Target, the TetR-like C-terminal domain-containing protein from Streptococcus suis: QSIYRQLFEIKGQNDFVSYLEGYFMVLMEKIINEYQLQEGKMISQQDKHFLILYHANAWIGLIKEGLTQSPCQIHSYWKQMVALVRESFLIL

Starting nanobody, numbered sequentially rather than by an antibody scheme: EVQLLESGGGLVQPGGSLRLSCAASGRTGVPLIMAWFRQAPGKERELVSEIYFDGGTLYADSVKGRFTISRDNSKNTLYLQMNSLKPEDTAVYYCNAKIYPALRSYDYWGQGTLVTVSS

The predicted pose of the binder on its target:
């Protein structure tokens, strides 16, 4: 807990946050591309970009919330976060 | 910013092989997606294969099993090994890189390299 808070307080935290932003954006795009193949469904580029941005920001926000809570709460969010990516893809 | 330079295209007989290379510069260790696209005469540009920062790959159905995408991080070079080439693989092949600085999408493209499969 305190280690995670210290990471966000360090002067180099902008480099870490920038890396994390890019990482989640790439991860979301990979996941959505895989869903498109698996489901045989193509969403528009605008909808795809929205989902990527929406979920990447949500994951970053939840990681920040978990740094003020116990590590086990971060773990419990993970499954819900993944499920929401899939369900949001299916309804668009 | 990312600059991309393709090489390795040429004329090959059906059943032959080619290895395309794409040298990347300007990028340093950021999460990205690299890809090969192709455009045949009179057709729209289409995805051939992607490779993600984590090493995961994705292939179009038309090339699965015949083409292999790979990346050498020490050389910042993307490869496409094309085996069992068919006339329908004839196209200009483009290297693409996508990054998300500040959560915004930036695509970078090479100039393309021509692959002709003909007897």
């Amino acid at each position: 807990q305190s280690i995670y808070r210290q990471l966000f307080e360090i002067k180099g935290q902008n480099d870490f946050v920038s890396y994390l932003e890019g990482y989640f954006m790439v991860l979301m795009e990979k996941i959505i591309n895989e869903y498109q193949l698996q489901e045989g469904k193509m969403i528009s580029q605008q909808d795809k970009h929205f989902l990527i941005l929406y979920h990447a920001n949500a994951w970053i926000g939840l990681i920040k919330e978990g740094l003020t809570q116990s590590p086990c709460q971060i773990h419990s969010y993970w499954k819900q976060m993944v499920a929401l990516v899939r369900e949001s893809f299916l309804i668009l | 910013e990312v600059q991309l330079l393709e090489s390795g295209g040429g004329l090959v007989q059906p059943g032959g092989s080619l290895r395309l290379s794409c040298a990347a510069s300007g990028r340093t260790g950021v999460p990205l997606i690299m890809a090969w696209f192709r455009q045949a005469p009179g057709k729209e540009r289409e995805l051939v294969s992607e490779i993600y920062f984590d090493g995961g790959t994705l292939y179009a159905d038309s090339v699965k099993g015949r083409f292999t995408i790979s990346r050498d991080n020490s050389k910042n070079t993307l490869y496409l090994q094309m085996n069992s080439l068919k006339p329908e693989d004839t196209a200009v092949y483009y290297c693409n890189a996508k990054i998300y600085p500040a959560l915004r999408s930036y695509d970078y493209w090479g100039q393309g390299t021509l692959v002709t499969v003909s007897s």

The site lies on the target's helices, where Y19, G22, Y23, M25, V26 and L53 offer nonpolar surface beside the polar E21, E29, K30 and N33. The starting nanobody is the first lead, and every change is made in the binder. Nothing here is measured: structures and outcomes alike are computed predictions.

What do P to S at position 31, L to E at 58 and A to G at 102 do to affinity?

Result: They lower predicted affinity sharply, and no reliable pose emerges. In the current lead, CDR1's P31 rests on target Y19, G22 and Y23, and CDR2's L58 on N33 and L37. Polar replacements plausibly weaken both patches. CDR3's A102 only grazes target E21.

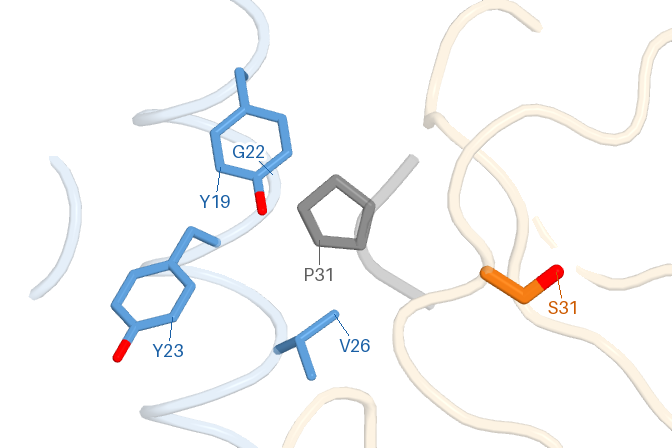
P to S at 31, overlaid on the lead's pose by target Y19, G22 and Y23, with old side chain gray, new orange and target blue. Only one of the repeated predictions is pictured each time, with dashes for its possible hydrogen bonds; the text follows the consensus of the predictions, so the two can differ.

Would P to Y at position 31, I to K at 33 and F to I at 53 hurt binding?

Result: Yes, they are predicted to hurt badly, leaving the pose uncertain. Binder P31 and F53 both meet target Y19, while I33 lies against V26 and E29. Reshaping all these nonpolar side chains together probably spoils the fit.

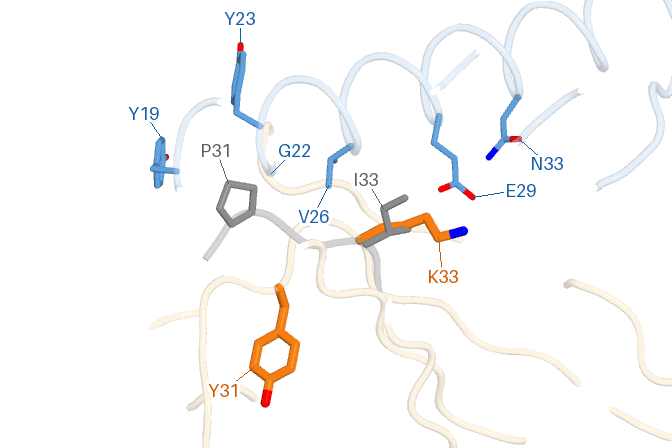
P to Y at 31 and I to K at 33, overlaid on the lead's pose by target Y19, V26 and E29.

Is the mutant with P to T at position 31, G to N at 56 and Y to W at 100 a downgrade?

Result: Yes, a large predicted downgrade, without a dependable pose. Binder Y100 touches target M25 and hydrogen-bonds to E29 through a hydroxyl that tryptophan lacks. The proline goes too, whereas G56 merely brushes target K30.

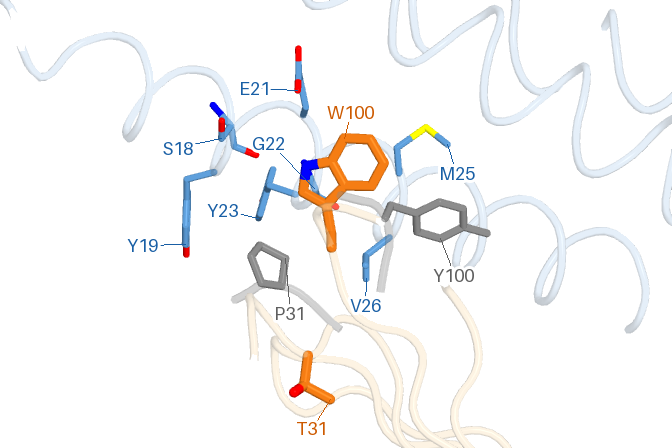
Y to W at 100 and P to T at 31, overlaid on the lead's pose by target Y19, G22 and M25.

Should G to F at position 29, L to G at 32 and E to Y at 50 weaken binding?

Result: No, predicted binding improves, and this mutant becomes the current lead. Binder E50 hydrogen-bonds to target N33 but sits near E29, another negative charge. Neutral Y50 leans on N33 instead, plausibly relieving repulsion. Binder Y52 gains target V26, and Y100 gains G22 and V26. Binder F29 and G32 make little contact, though no change is tested alone.

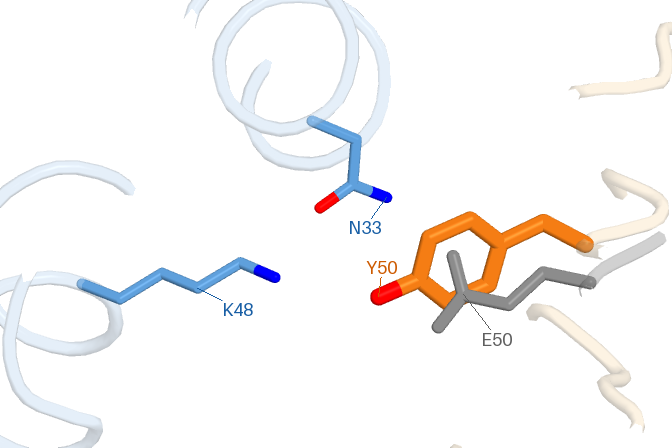
E to Y at 50, with target N33 and K48.

What do G to R at position 32, I to V at 33 and S to N at 105 do to affinity?

Result: Predicted affinity falls steeply. Binder R32 reaches target Y19, G22 and V26, apparently displacing P31, which loses its whole patch. The shorter V33 misses target E29, N105 finds no stable partner, and binder K98 ends up near the like-charged target K48.

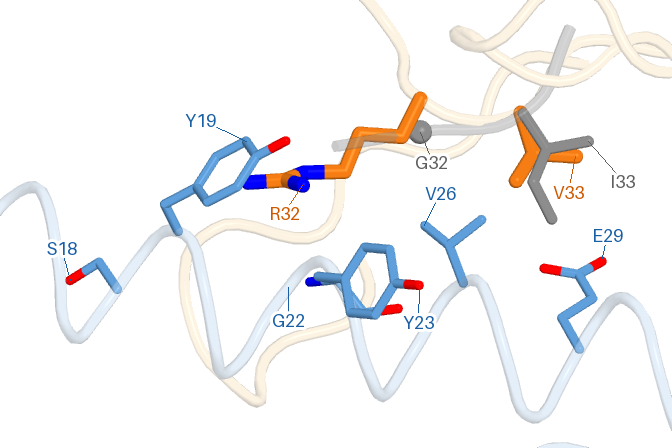
G to R at 32 and I to V at 33, with target Y19, G22, V26 and E29.

Would F to Y at position 29 and Y to N at 100 hurt binding?

Result: Yes, severely, the prediction says, and no convincing pose appears. Binder F29 has no lasting contact, so suspicion falls on position 100. Asparagine seems too small to cover target G22, M25 and V26 while reaching E29.

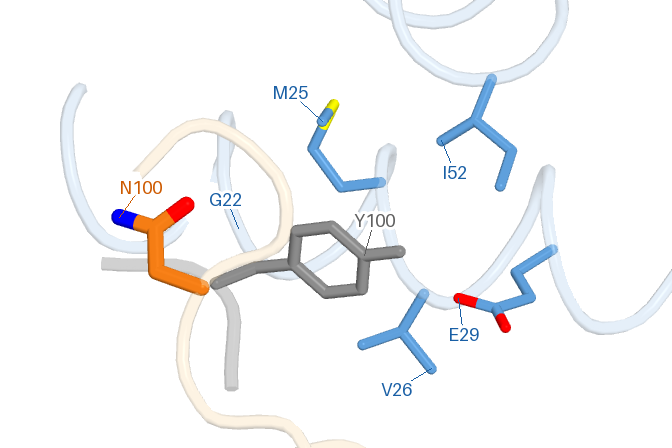
Y to N at 100, overlaid on the lead's pose by target M25, V26 and E29.

Is the mutant with P to G at position 31, Y to S at 50 and L to F at 103 a downgrade?

Result: Yes, a major one in the model. Binder F103 keeps leucine's target partners E21, M25 and L53, adding N57 and I60. But G31 gives up the proline's patch, S50 leaves target N33, and F53 slides from target Y19 to Y23 and V26. The gains evidently do not cover the losses.

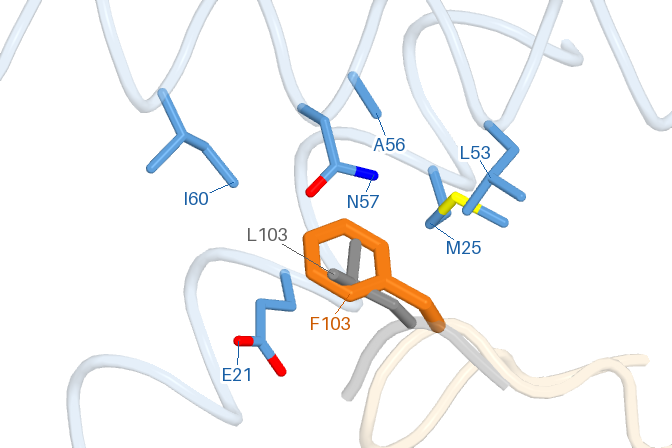
L to F at 103, with target M25, L53, N57 and I60.

Should F to W at position 29 and L to Y at 103 weaken binding?

Result: Yes, binding is expected to be weaker. Binder W29 finds no steady contact. Y103 adds target N57, but binder Y100 loses target G22, and A102 loses its S18 contact and backbone hydrogen bond with G22. The larger ring may push CDR3 off the helix.

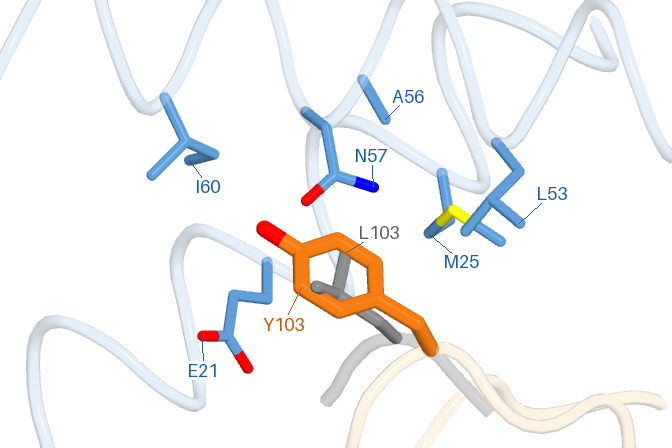
L to Y at 103, with target M25, L53 and N57.

What do L to F at position 58, L to D at 103 and S to K at 105 do to affinity?

Result: They cut predicted affinity heavily, and the pose is unresolved. Aspartate at 103 would put a negative charge against target M25 and L53, beside acidic E21. That seems the likeliest cause, although the changes near target L37 and H49 may contribute.

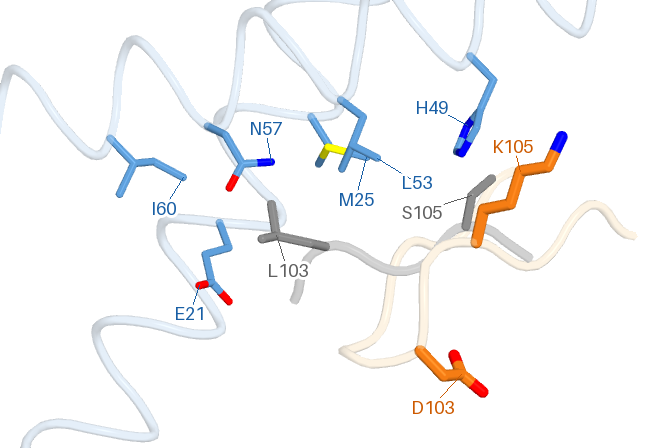
L to D at 103 and S to K at 105, overlaid on the lead's pose by target E21, H49 and L53.

Would G to L at position 32 and L to E at 58 hurt binding?

Result: Yes, greatly, by prediction, with no trustworthy pose. Glutamate at 58 would trade nonpolar contact with target L37 for a charge near E34. Leucine at 32 is tolerated in the starting design, making 58 the stronger suspect.

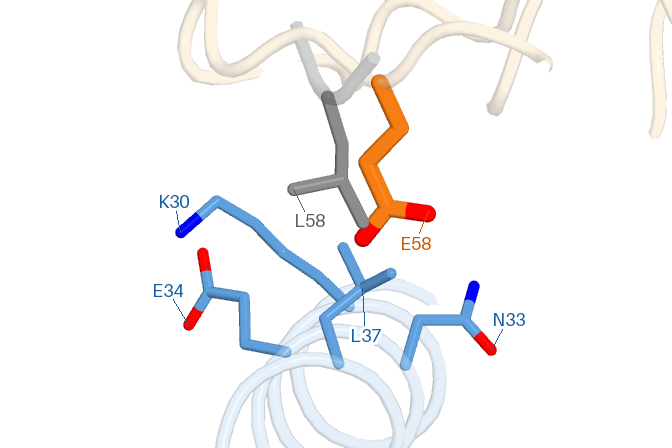
L to E at 58, with target N33, E34 and L37.

Is the mutant with F to G at position 29 and A to G at 102 a downgrade?

Result: No, it is a predicted upgrade and becomes the current lead. Binder G102 keeps the backbone hydrogen bond with target G22 and adds backbone bonding to S18, perhaps because losing the methyl lets the loop settle closer. Binder L58 gains target E34. The restored G29 only skims target Y19, but may share the credit.

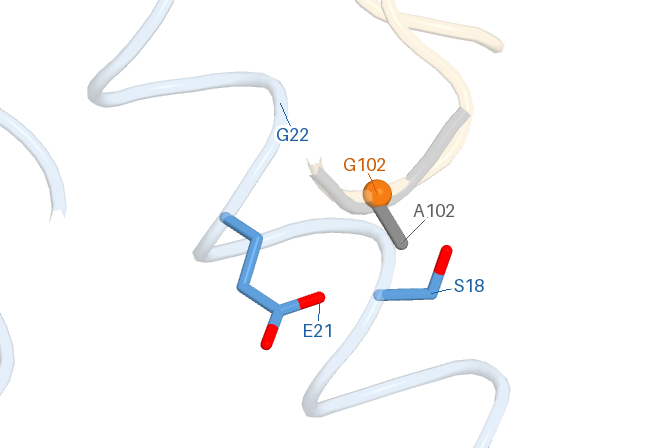
A to G at 102, with target S18, E21 and G22.

Should G to E at position 29, P to V at 31 and G to K at 102 weaken binding?

Result: Yes, modelled binding is far weaker. Neither binder E29 nor V31 holds a contact. K102 loses the backbone bonds to target S18 and G22, suggesting little room for a long side chain, and binder Y100 also leaves G22.

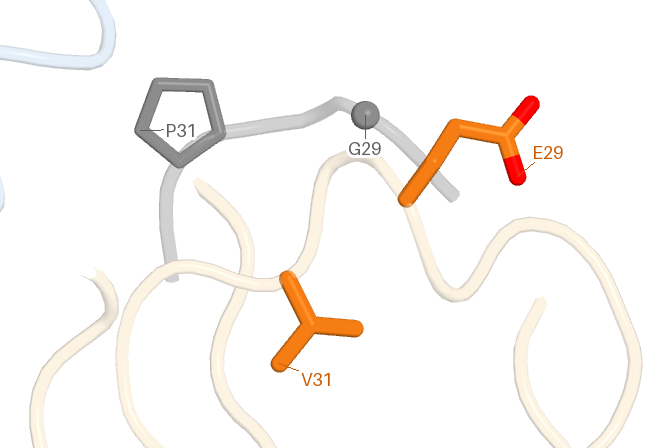
P to V at 31 and G to E at 29, with the old binder overlaid on the new pose and no target residue near enough to draw.

What do Y to L at position 100 and L to D at 103 do to affinity?

Result: Predicted affinity drops a long way, and no clear pose forms. Leucine cannot hydrogen-bond to target E29, and aspartate again faces acidic E21. Both positions normally touch target M25, so CDR3 probably loses its hold there.

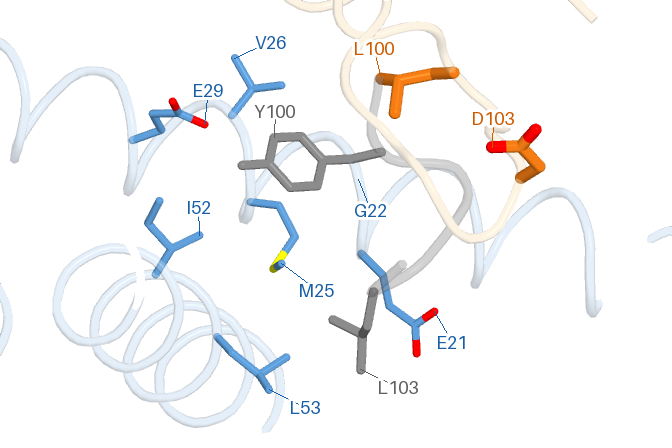
Y to L at 100 and L to D at 103, overlaid on the lead's pose by target E21, M25 and E29.

Would Y to W at position 50, F to K at 53 and Y to F at 100 hurt binding?

Result: Yes, the predicted harm is large and the pose doubtful. Binder F100 lacks the hydroxyl for target E29, K53 removes a ring from target Y19, and W50 adds bulk at N33. Any of these could be responsible.

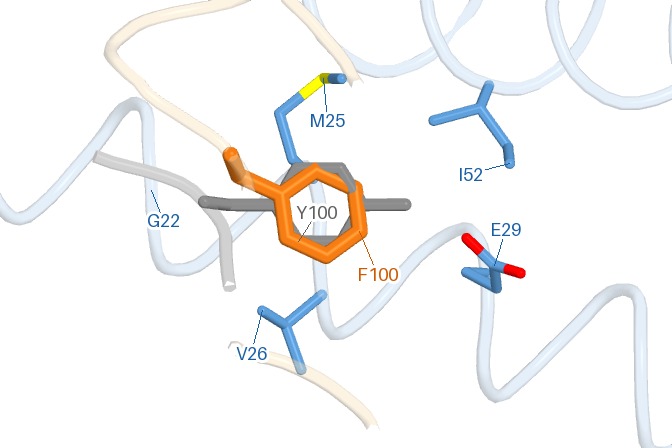
Y to F at 100, with target M25, V26 and E29.

Is the mutant with Y to S at position 52 and L to G at 103 a downgrade?

Result: Yes, a steep computed downgrade, with no settled pose. Binder Y52 spans target V26 and K30 and hydrogen-bonds to N33, a reach serine likely cannot match. Glycine leaves no side chain for target M25 and L53.

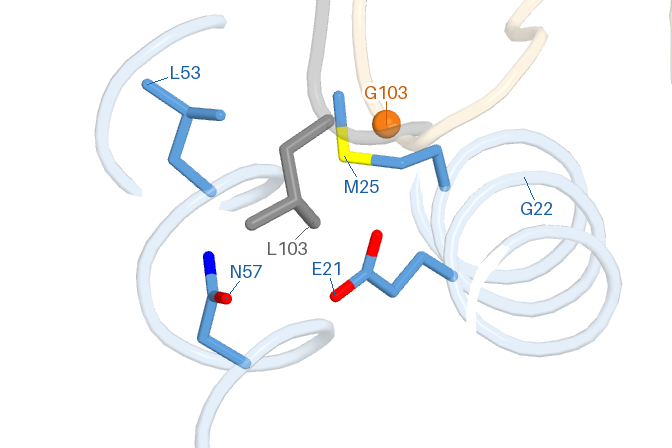
L to G at 103, with target E21, M25 and L53.

Should G to N at position 29, Y to F at 50 and Y to W at 52 weaken binding?

Result: Yes, it should be much weaker in the model. Binder N29 stays marginal, and the losses converge on target N33: F50 hardly reaches it, W52 lacks the hydrogen bond, and L58 lets go. Both tyrosine hydroxyls may therefore matter.

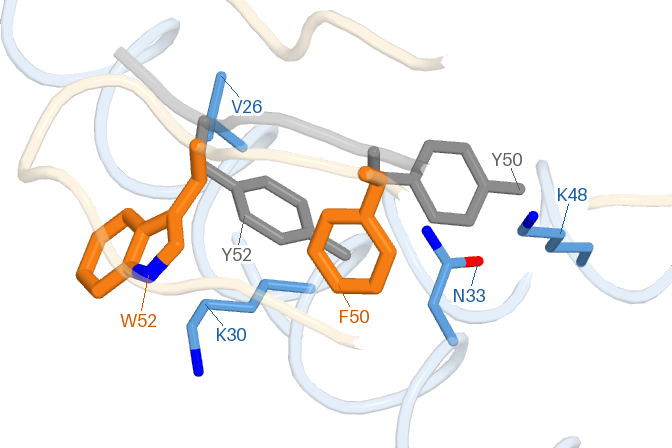
Y to W at 52 and Y to F at 50, with target V26, K30 and N33.

What do Y to E at position 50, K to R at 98 and P to S at 101 do to affinity?

Result: They lower predicted affinity. Binder E50 hydrogen-bonds to target N33 but gives up the ring's packing. R98 keeps the salt bridge to target E29 without lysine's snug contact, and S101, like proline, just brushes S18. Lost packing is a plausible cause.

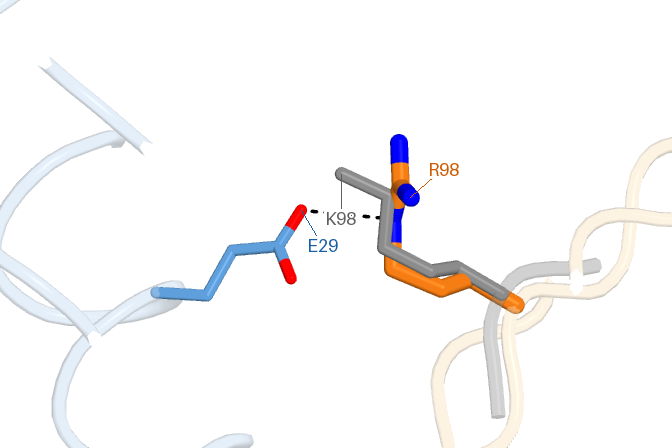
K to R at 98, with target E29.

Would I to M at position 33, Y to F at 52 and Y to F at 59 hurt binding?

Result: Yes, they are predicted to hurt greatly, and the pose moves. Binder M33 and F52 both lose target V26, and F52 cannot hydrogen-bond to N33. Position 59 remains peripheral, so it is probably less involved.

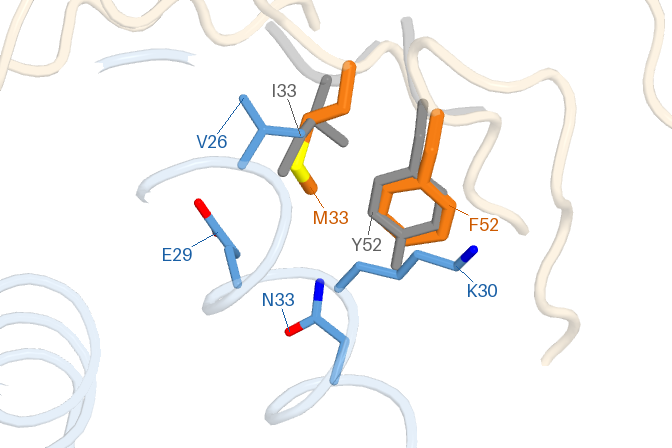
Y to F at 52 and I to M at 33, with target V26, K30 and N33.

The best design carries L to G at position 32, E to Y at 50 and A to G at 102. It is predicted to bind far better than the start, with moderate confidence in its interface.

Its sequence: EVQLLESGGGLVQPGGSLRLSCAASGRTGVPGIMAWFRQAPGKERELVSYIYFDGGTLYADSVKGRFTISRDNSKNTLYLQMNSLKPEDTAVYYCNAKIYPGLRSYDYWGQGTLVTVSS

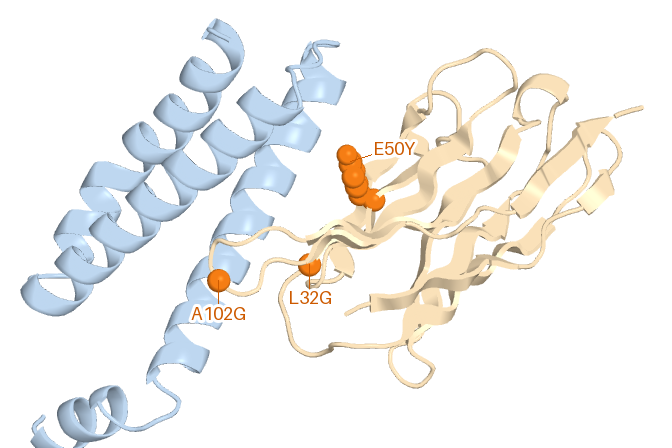
The whole final complex, target pale blue and binder pale orange, with side chains that differ from the start as orange spheres.

Since the changes come in groups, each position's preference is an inference. The predictions favor nonpolar binder side chains along the helix: P31 and F53 at target Y19, I33 at V26, L58 at L37, and L103 at M25 and L53. They favor tyrosines at 50, 52 and 100, the first resting on target N33 and the others pairing ring contact with hydrogen bonds to N33 and E29. Binder K98 and D54 supply opposite charges for target E29 and K30, while G102 lets the backbone meet S18 and G22. They disfavor acids at 50, 58 and 103, long side chains at 32 and 102, rings at 103, and replacing P31 or those tyrosines.